The target is the ICEBs1 excisionase from Bacillota: MNAKTDDVFVRSAELQEMLGVKRTKAFLIIKQLNKELADKGYITIRGRVPRKYFYERLGIVGAKA

The starting antibody Fv, numbered sequentially along each chain, is: VH: EVQLVESGGGLVKPGGSLKLSCAASGFTFSDHFMSWVRQTPEKRLEWVATISSDGGSTYYPDSVKGRFTISRDNAKNSLYLQMSSLRSEDTAMYYCARADFDIKDMVLQFYWGQGTSVTVSS VL: EIVLTQSPALMAASPGEKVTITCSVSLSGSYGYLFWYQQKSETSPKPWIYGTSKLASGVPVRFSGSGSGTSYSLTISSMEAEDAATYYCQQAHYILWTFGGGTKLEIK

Predicted structure:
């Protein structure tokens, strides 16, 4: 399992492992999530998505931090 | 129609080896991470191995690491599990599983095959 | 180590009764994708609920899922005979999969 490199953001390598998708699909997912955030007026960073938004959008629920 | 068909199970003595196969059809096999999951006689479900879509990464729990090897042949749409140093606790029904992510709905799910039975007994 | 504890391990319900099955996660992670599976005798587990609350294709609307933190549940609003099965919860934490021990649900 690849270790995460950014607790605030999810990037392609981590997303591939979390969702079992290949690299190209991981980029498409990140692109789609960032488009949603940009449409809401948020500033986005290419190639990564805020972890909190990723969890909320996918319906991922975790234990308390 | 998506199909995952496992084969290669059987009876084997402790310390022996066995290679399981999973034939995939009805989807683009090379787009998907693939996994093996097993169900023991006590009906407990246990993850066994995962392989990335291109085969470049493999993952195992400690219980099988060093004894089991997951592999794939994307040209043949086939997934494999090479098992060695088998123990009685490896007795289980072994399932091939496909990871599937639907980007339209942002949903992860897994599809399971029918299973192949492995019995490790003296 | 993450352990999923399902409760009850075994239960029975009459047709029409509300059924609730729970899944408790023993250790919090920063993330977890929770699934439910239905398994009937001699078949592979079938995806039933994913993302805590989303029904898989073909799952009757009498089923629902909910939960947060360390406590999750699968609910049947009105039990039917065809719902008799074993239900498993699963958490996917990255590619590490952990399963609950199962809840066997029988029809009275």
């Amino acid at each position: 399992m690849n270790a995460k490199t950014d607790d605030v953001f999810v990037r392609s390598a981590e997303l591939q492992e979390m969702l079992g998708v290949k690299r190209t699909k991981a980029f498409l997912i990140i692109k789609q999530l960032n488009k949603e955030l940009a449409d809401k007026g948020y500033i986005t960073i290419r190639g990564r998505v805020p972890r909190k938004y990723f969890y909320e959008r996918l319906g991922i629920v975790g234990a308390k931090a | 129609e998506v199909q995952l068909v496992e084969s290669g199970g059987g009876l084997v003595k402790p310390g022996g080896s066995l290679k399981l196969s999973c034939a995939a059809s009805g989807f683009t096999f090379s787009d998907h991470f693939m996994s093996w999951v097993r169900q023991t006689p006590e009906k407990r479900l246990e993850w066994v191995a995962t392989i990335s879509s291109d085969g470049g990464s493999t993952y195992y729990p400690d219980s099988v690491k060093g004894r089991f090897t997951i592999s794939r042949d994307n040209a043949k749409n086939s997934l494999y599990l090479q098992m060695s140093s088998l123990r009685s606790e490896d007795t289980a029904m072994y399932y091939c599983a496909r990871a599937d992510f639907d980007i339209k709905d942002m949903v992860l799910q897994f599809y399971w095959g029918q299973g192949t039975s492995v019995t490790v007994s003296s | 180590e993450i352990v999923l504890t399902q409760s009850p391990a075994l239960m029975a319900a009459s047709p029409g009764e509300k059924v609730t099955i729970t899944c408790s996660v023993s250790l919090s992670g920063s993330y977890g994708y929770l699934f439910w599976y239905q398994q009937k005798s001699e078949t592979s587990p079938k995806p039933w609920i994913y993302g805590t609350s989303k029904l898989a294709s073909g799952v009757p609307v009498r089923f629902s899922g909910s939960g947060s933190g360390t406590s999750y549940s699968l609910t049947i609003s009105s039990m039917e005979a065809e719902d008799a099965a074993t239900y498993y919860c699963q958490q996917a934490h990255y590619i590490l999969w952990t399963f609950g021990g199962g809840t066997k649900l029988e029809i009275k």

All structures and binding outcomes described here are computed predictions, not measurements.

The double mutant heavy-chain D31Q/F101N is predicted to bind more weakly than the starting design. D31 forms a salt bridge with target K22, while F101 lies against target L19, K25, I29 and L58 and makes a backbone hydrogen bond to K25. The mutant cannot be placed reliably on the target. It gives up both a charge and a large hydrophobic ring, and either loss could be responsible.

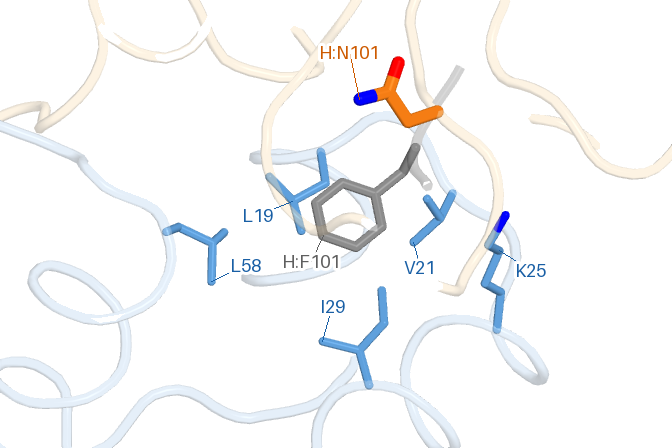
Heavy-chain F101N, overlaid on the earlier pose near target L19, K25, I29 and L58, with the old side chain gray, the new one orange and target residues blue. Dashes in these pictures mark polar contacts in a single prediction; some don't hold up in repeat predictions, and the text doesn't count them.

Heavy-chain F101Y is also expected to reduce affinity. Tyrosine keeps the CDR-H3 ring and adds only a hydroxyl, yet no dependable binding geometry emerges. A plausible inference is that the site formed by target L19, I29 and L58 fits phenylalanine closely and accommodates a polar addition poorly.

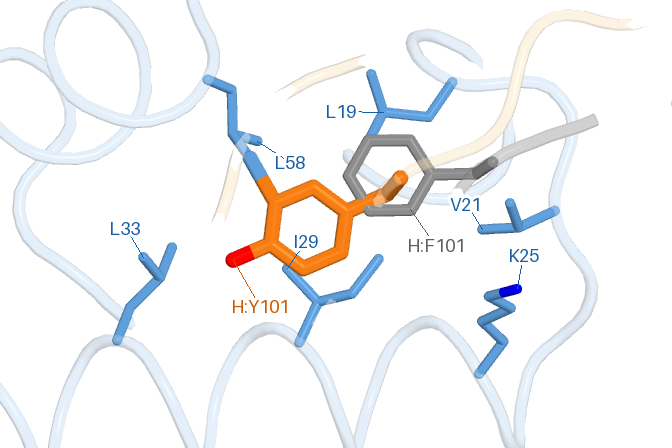
Heavy-chain F101Y among target L19, V21, K25, I29, L33 and L58.

With heavy-chain D31W, predicted binding is reduced. Tryptophan cannot replace the salt bridge from CDR-H1 to target K22, and the mutant's position on the target is uncertain. The lost charge, the added bulk or both may explain the result.

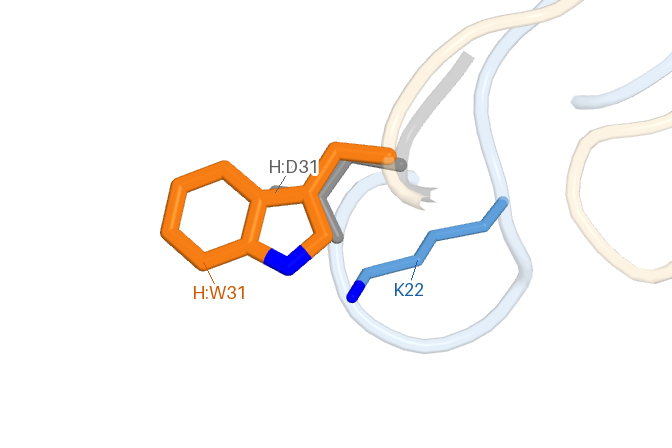
Heavy-chain D31W beside target K22, overlaid on the earlier pose.

Combining heavy-chain L108P with light-chain Y31D is expected to hurt. Originally, L108 touches target L19 and Y31 rests against target Y55, but the mutant yields no trustworthy complex. Proline may distort CDR-H3, and aspartate is a poor substitute in an aromatic contact, although the two effects cannot be separated.

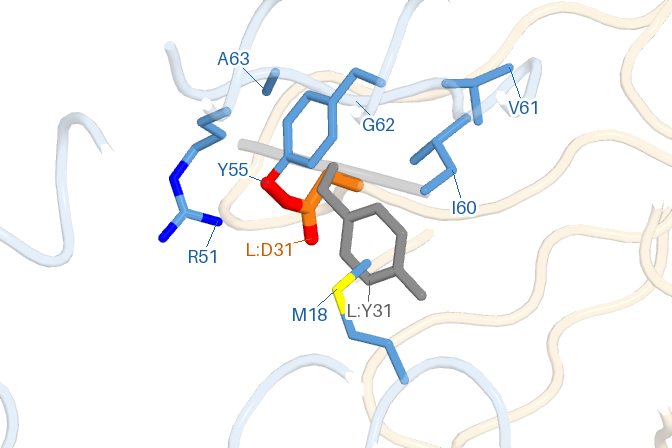
Light-chain Y31D with target M18, R51, Y55, I60 and V61.

For light-chain Y33P/Y94G, predicted binding is essentially unchanged. Y33 contacts target L58 and I60, whereas proline reaches only I60. Y94 hydrogen-bonds to target E14 and lies against E14 and M18, whereas glycine merely grazes E17 and M18. Heavy-chain M106 also loses target I29. The contacts do not explain why these losses are tolerated, and the starting design is retained.

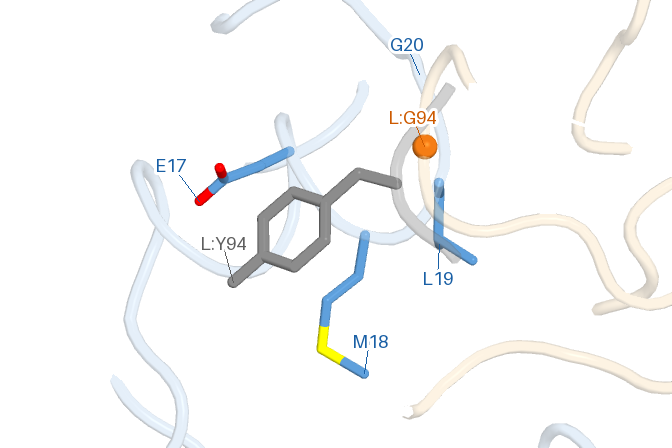
Light-chain Y94G near target E17, M18, L19 and G20, with the old binder overlaid on the new pose.

Light-chain Y33S is predicted to bind more weakly. Replacing the CDR-L1 ring that meets target L58 and I60 leaves the binding mode unresolved. Since proline was tolerated in the preceding pair, a ring of the aromatic kind may be dispensable, and serine may simply offer too little nonpolar surface.

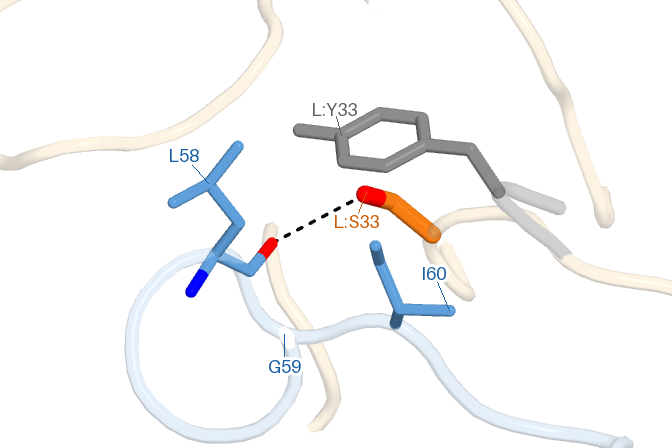
Light-chain Y33S beside target L58, G59 and I60.

Predicted affinity increases greatly with light-chain I95T. This CDR-L3 position contacts target E17 both before and after the mutation. A smaller, polar side chain may be a better neighbor for glutamate than isoleucine is, although no new hydrogen bond appears to account for the gain. This mutant becomes the best design so far.

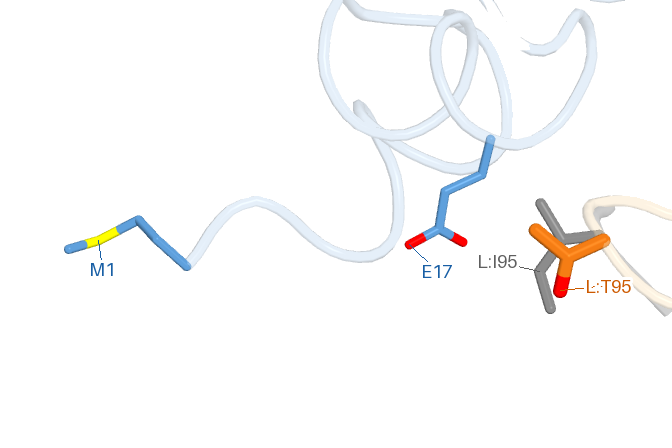
Light-chain I95T with target M1 and E17.

Adding heavy-chain Q109S is expected to enhance affinity further. Neither glutamine nor serine makes lasting contact with the target, and heavy-chain A99 loses its contact with target G20. The benefit is therefore unexplained by the interface and could reflect an indirect effect on CDR-H3. Q109S is carried forward with light-chain I95T.

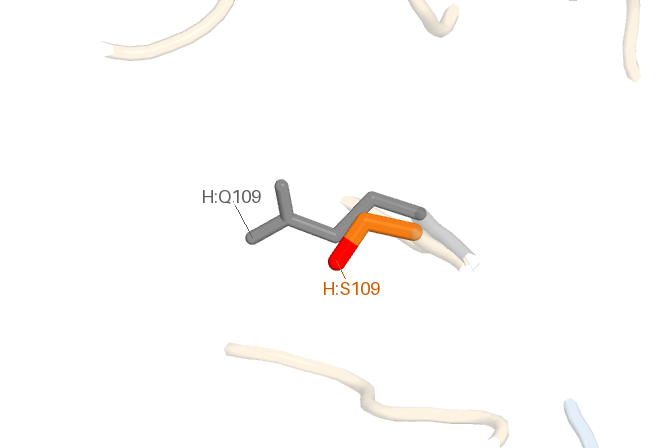
Heavy-chain Q109S, with no target residue close enough to be drawn.

Heavy-chain F33L together with light-chain G51S is predicted to bind much more weakly than the best design so far. The antibody adopts a different pose, in which L33 meets target M18 instead of the G20 and V21 covered by phenylalanine. Light-chain G51 only brushed target G59, while serine hydrogen-bonds to target R57, including its backbone. These new bonds evidently do not compensate, but either mutation could have caused the shift.

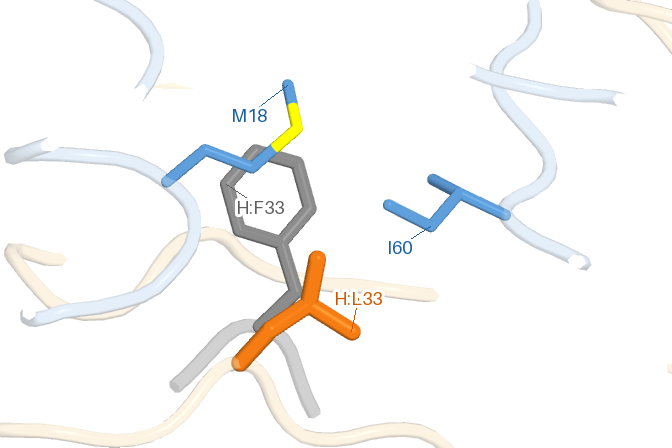
Heavy-chain F33L near target M18 and I60, with the old binder overlaid on the new pose.

Predicted binding is improved by light-chain S30Y/A92L. Serine lightly touches target V61, G62 and A63, and tyrosine remains just as peripheral, near G62 and A63. A92 has no persistent target contact, while leucine just reaches target M18. Leucine may help fill space beside that methionine, but such faint contacts cannot assign the credit. Both mutations join the best design so far.

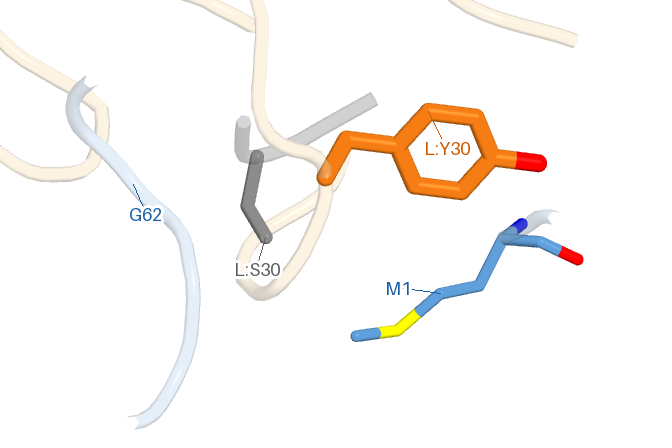
Light-chain S30Y with target M1 and G62.

On this background, heavy-chain F101N alone sharply decreases predicted affinity. Phenylalanine sits against target L19, I29 and L58, with its backbone bonded to K25, whereas the asparagine mutant has no well-defined placement. Now isolated, the mutation supports the inference that this hydrophobic site is poorly served by a small polar group.

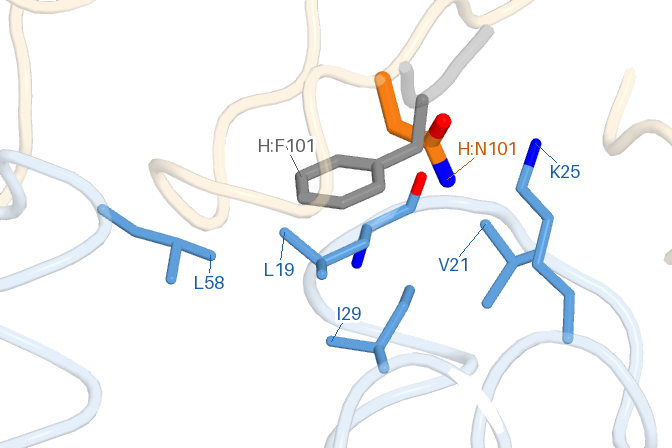
Heavy-chain F101N, overlaid on the earlier pose among target L19, V21, K25, I29 and L58.

Pairing heavy-chain S53G with light-chain G51H is expected to hurt considerably. Glycine removes the CDR-H2 contact with target K22. Histidine replaces a glancing contact with target G59 by a hydrogen bond to the backbone of target L58, and light-chain G32 regains a backbone bond to target V61 seen in the starting design. The lost contact or crowding in CDR-L2 may outweigh these additions.

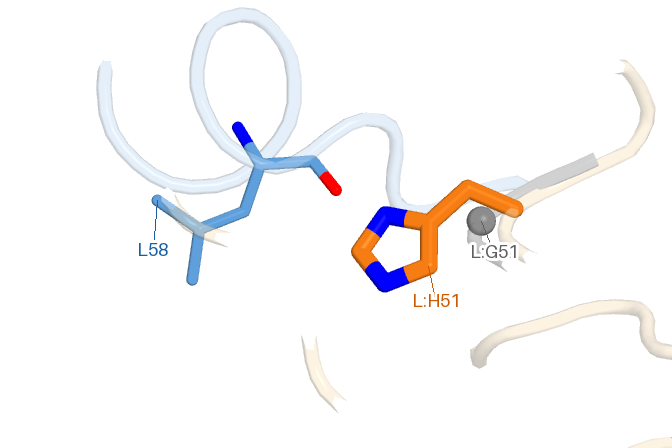
Light-chain G51H beside target L58.

Heavy-chain F101W with light-chain Y33F is predicted to bind far more weakly. Tryptophan keeps target L19, I29 and L58 and adds V21, but loses the backbone bond to K25. Phenylalanine keeps target L58 and I60 and adds L19. Elsewhere, light-chain G32 bonds to target V61, while heavy-chain M106 loses target I29. The larger indole may displace CDR-H3, though the light-chain mutation could also contribute.

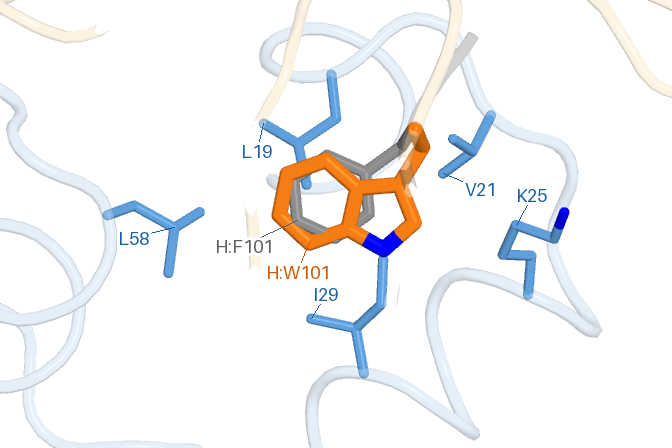
Heavy-chain F101W among target L19, V21, K25, I29 and L58.

Light-chain Y30D leaves predicted affinity about the same. The faint contacts with target G62 and A63 disappear, as does the contact between light-chain Y72 and target V61. Tyrosine thus seems unnecessary here, which hints that A92L mattered in the earlier pair. With no gain, the design keeps Y30.

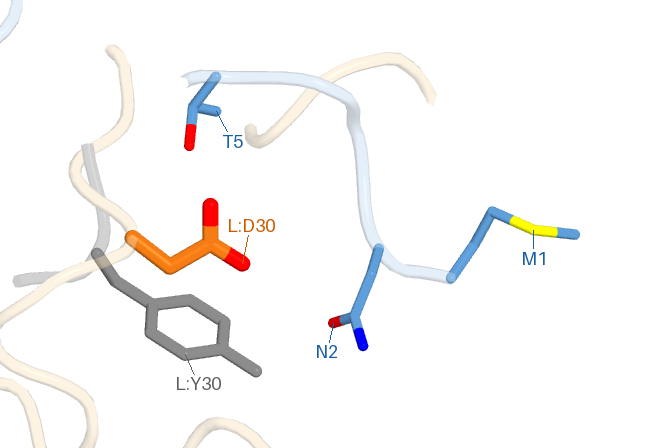
Light-chain Y30D with target M1, N2 and T5.

For light-chain Y30W/Y33D, predicted binding is strongly reduced. Tryptophan rests on target Y55 rather than skimming G62 and A63, while aspartate loses target L58 and I60 and finds no steady partner. Placing a charge by this hydrophobic patch is a likely liability, consistent with Y33S, but the tryptophan is not tested alone.

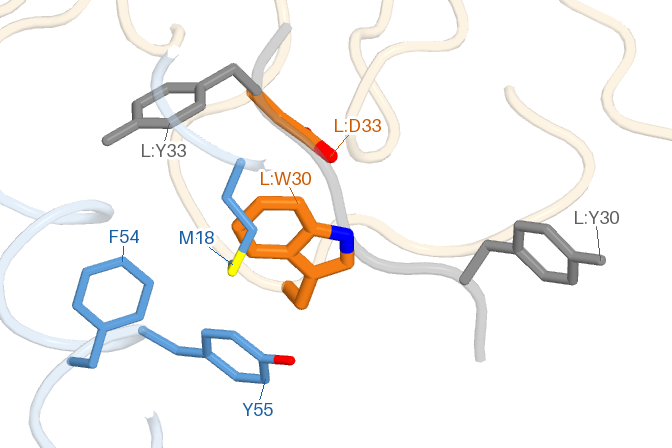
Light-chain Y30W/Y33D near target M18, F54 and Y55, with the old binder overlaid on the new pose.

Heavy-chain L108F plus light-chain Y30F is expected to reduce affinity substantially. F108 still contacts target L19, and F30 stays marginal, brushing target V61 and A63 instead of G62 and A63. Heavy-chain D100 gains a salt bridge to target K25, but heavy-chain F33 loses its backbone bond to target G20. Packing is also lost between heavy-chain Y59 and target E17, and between light-chain Y94 and target E14. Because position 30 tolerated aspartate, extra bulk at 108 is the likelier, though unproven, cause.

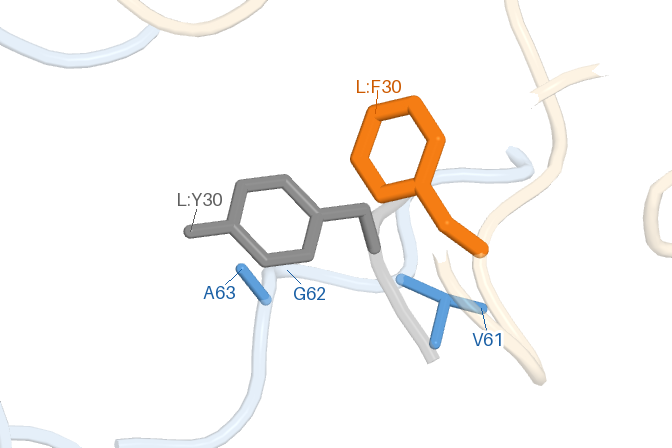
Light-chain Y30F near target V61, G62 and A63, with the old binder overlaid on the new pose.

The best design overall carries heavy-chain Q109S and light-chain S30Y/A92L/I95T. It is predicted to bind much more tightly than the starting design, with moderate confidence in the modeled interface.

Its sequence is: VH: EVQLVESGGGLVKPGGSLKLSCAASGFTFSDHFMSWVRQTPEKRLEWVATISSDGGSTYYPDSVKGRFTISRDNAKNSLYLQMSSLRSEDTAMYYCARADFDIKDMVLSFYWGQGTSVTVSS VL: EIVLTQSPALMAASPGEKVTITCSVSLSGYYGYLFWYQQKSETSPKPWIYGTSKLASGVPVRFSGSGSGTSYSLTISSMEAEDAATYYCQQLHYTLWTFGGGTKLEIK

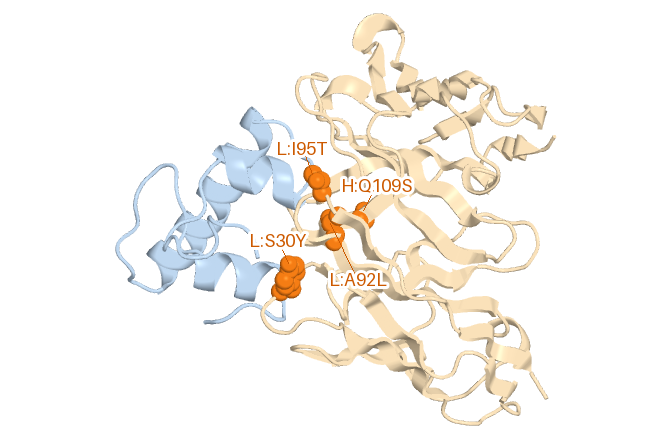
The final complex, with the target pale blue, the binder pale orange and side chains that differ from the start as orange spheres.

The predictions favor a closely fitted hydrophobic center on this target. Heavy-chain F101 covers target L19, I29 and L58 and is best left as phenylalanine. Beside it, heavy-chain L108 meets L19, and I103 and M106, which were never mutated, extend over target L28, I29, Q32 and L33. Heavy-chain F33 covers target G20 and V21, while light-chain Y31 meets target Y55. Light-chain position 33 appears to need nonpolar surface for target L58 and I60.

Around this center, the predictions favor polar partners: heavy-chain D31 and S53 at target K22, and heavy-chain Y59 and light-chain T95 at target E17. Serine at heavy-chain 109 and probably leucine at light-chain 92 are worth keeping despite little or no target contact, whereas light-chain 30 and 94 seem less demanding. The changes to avoid are polar groups in the hydrophobic sites and, more tentatively, extra bulk at heavy-chain 101 or 108 or light-chain 51, even when it brings new contacts.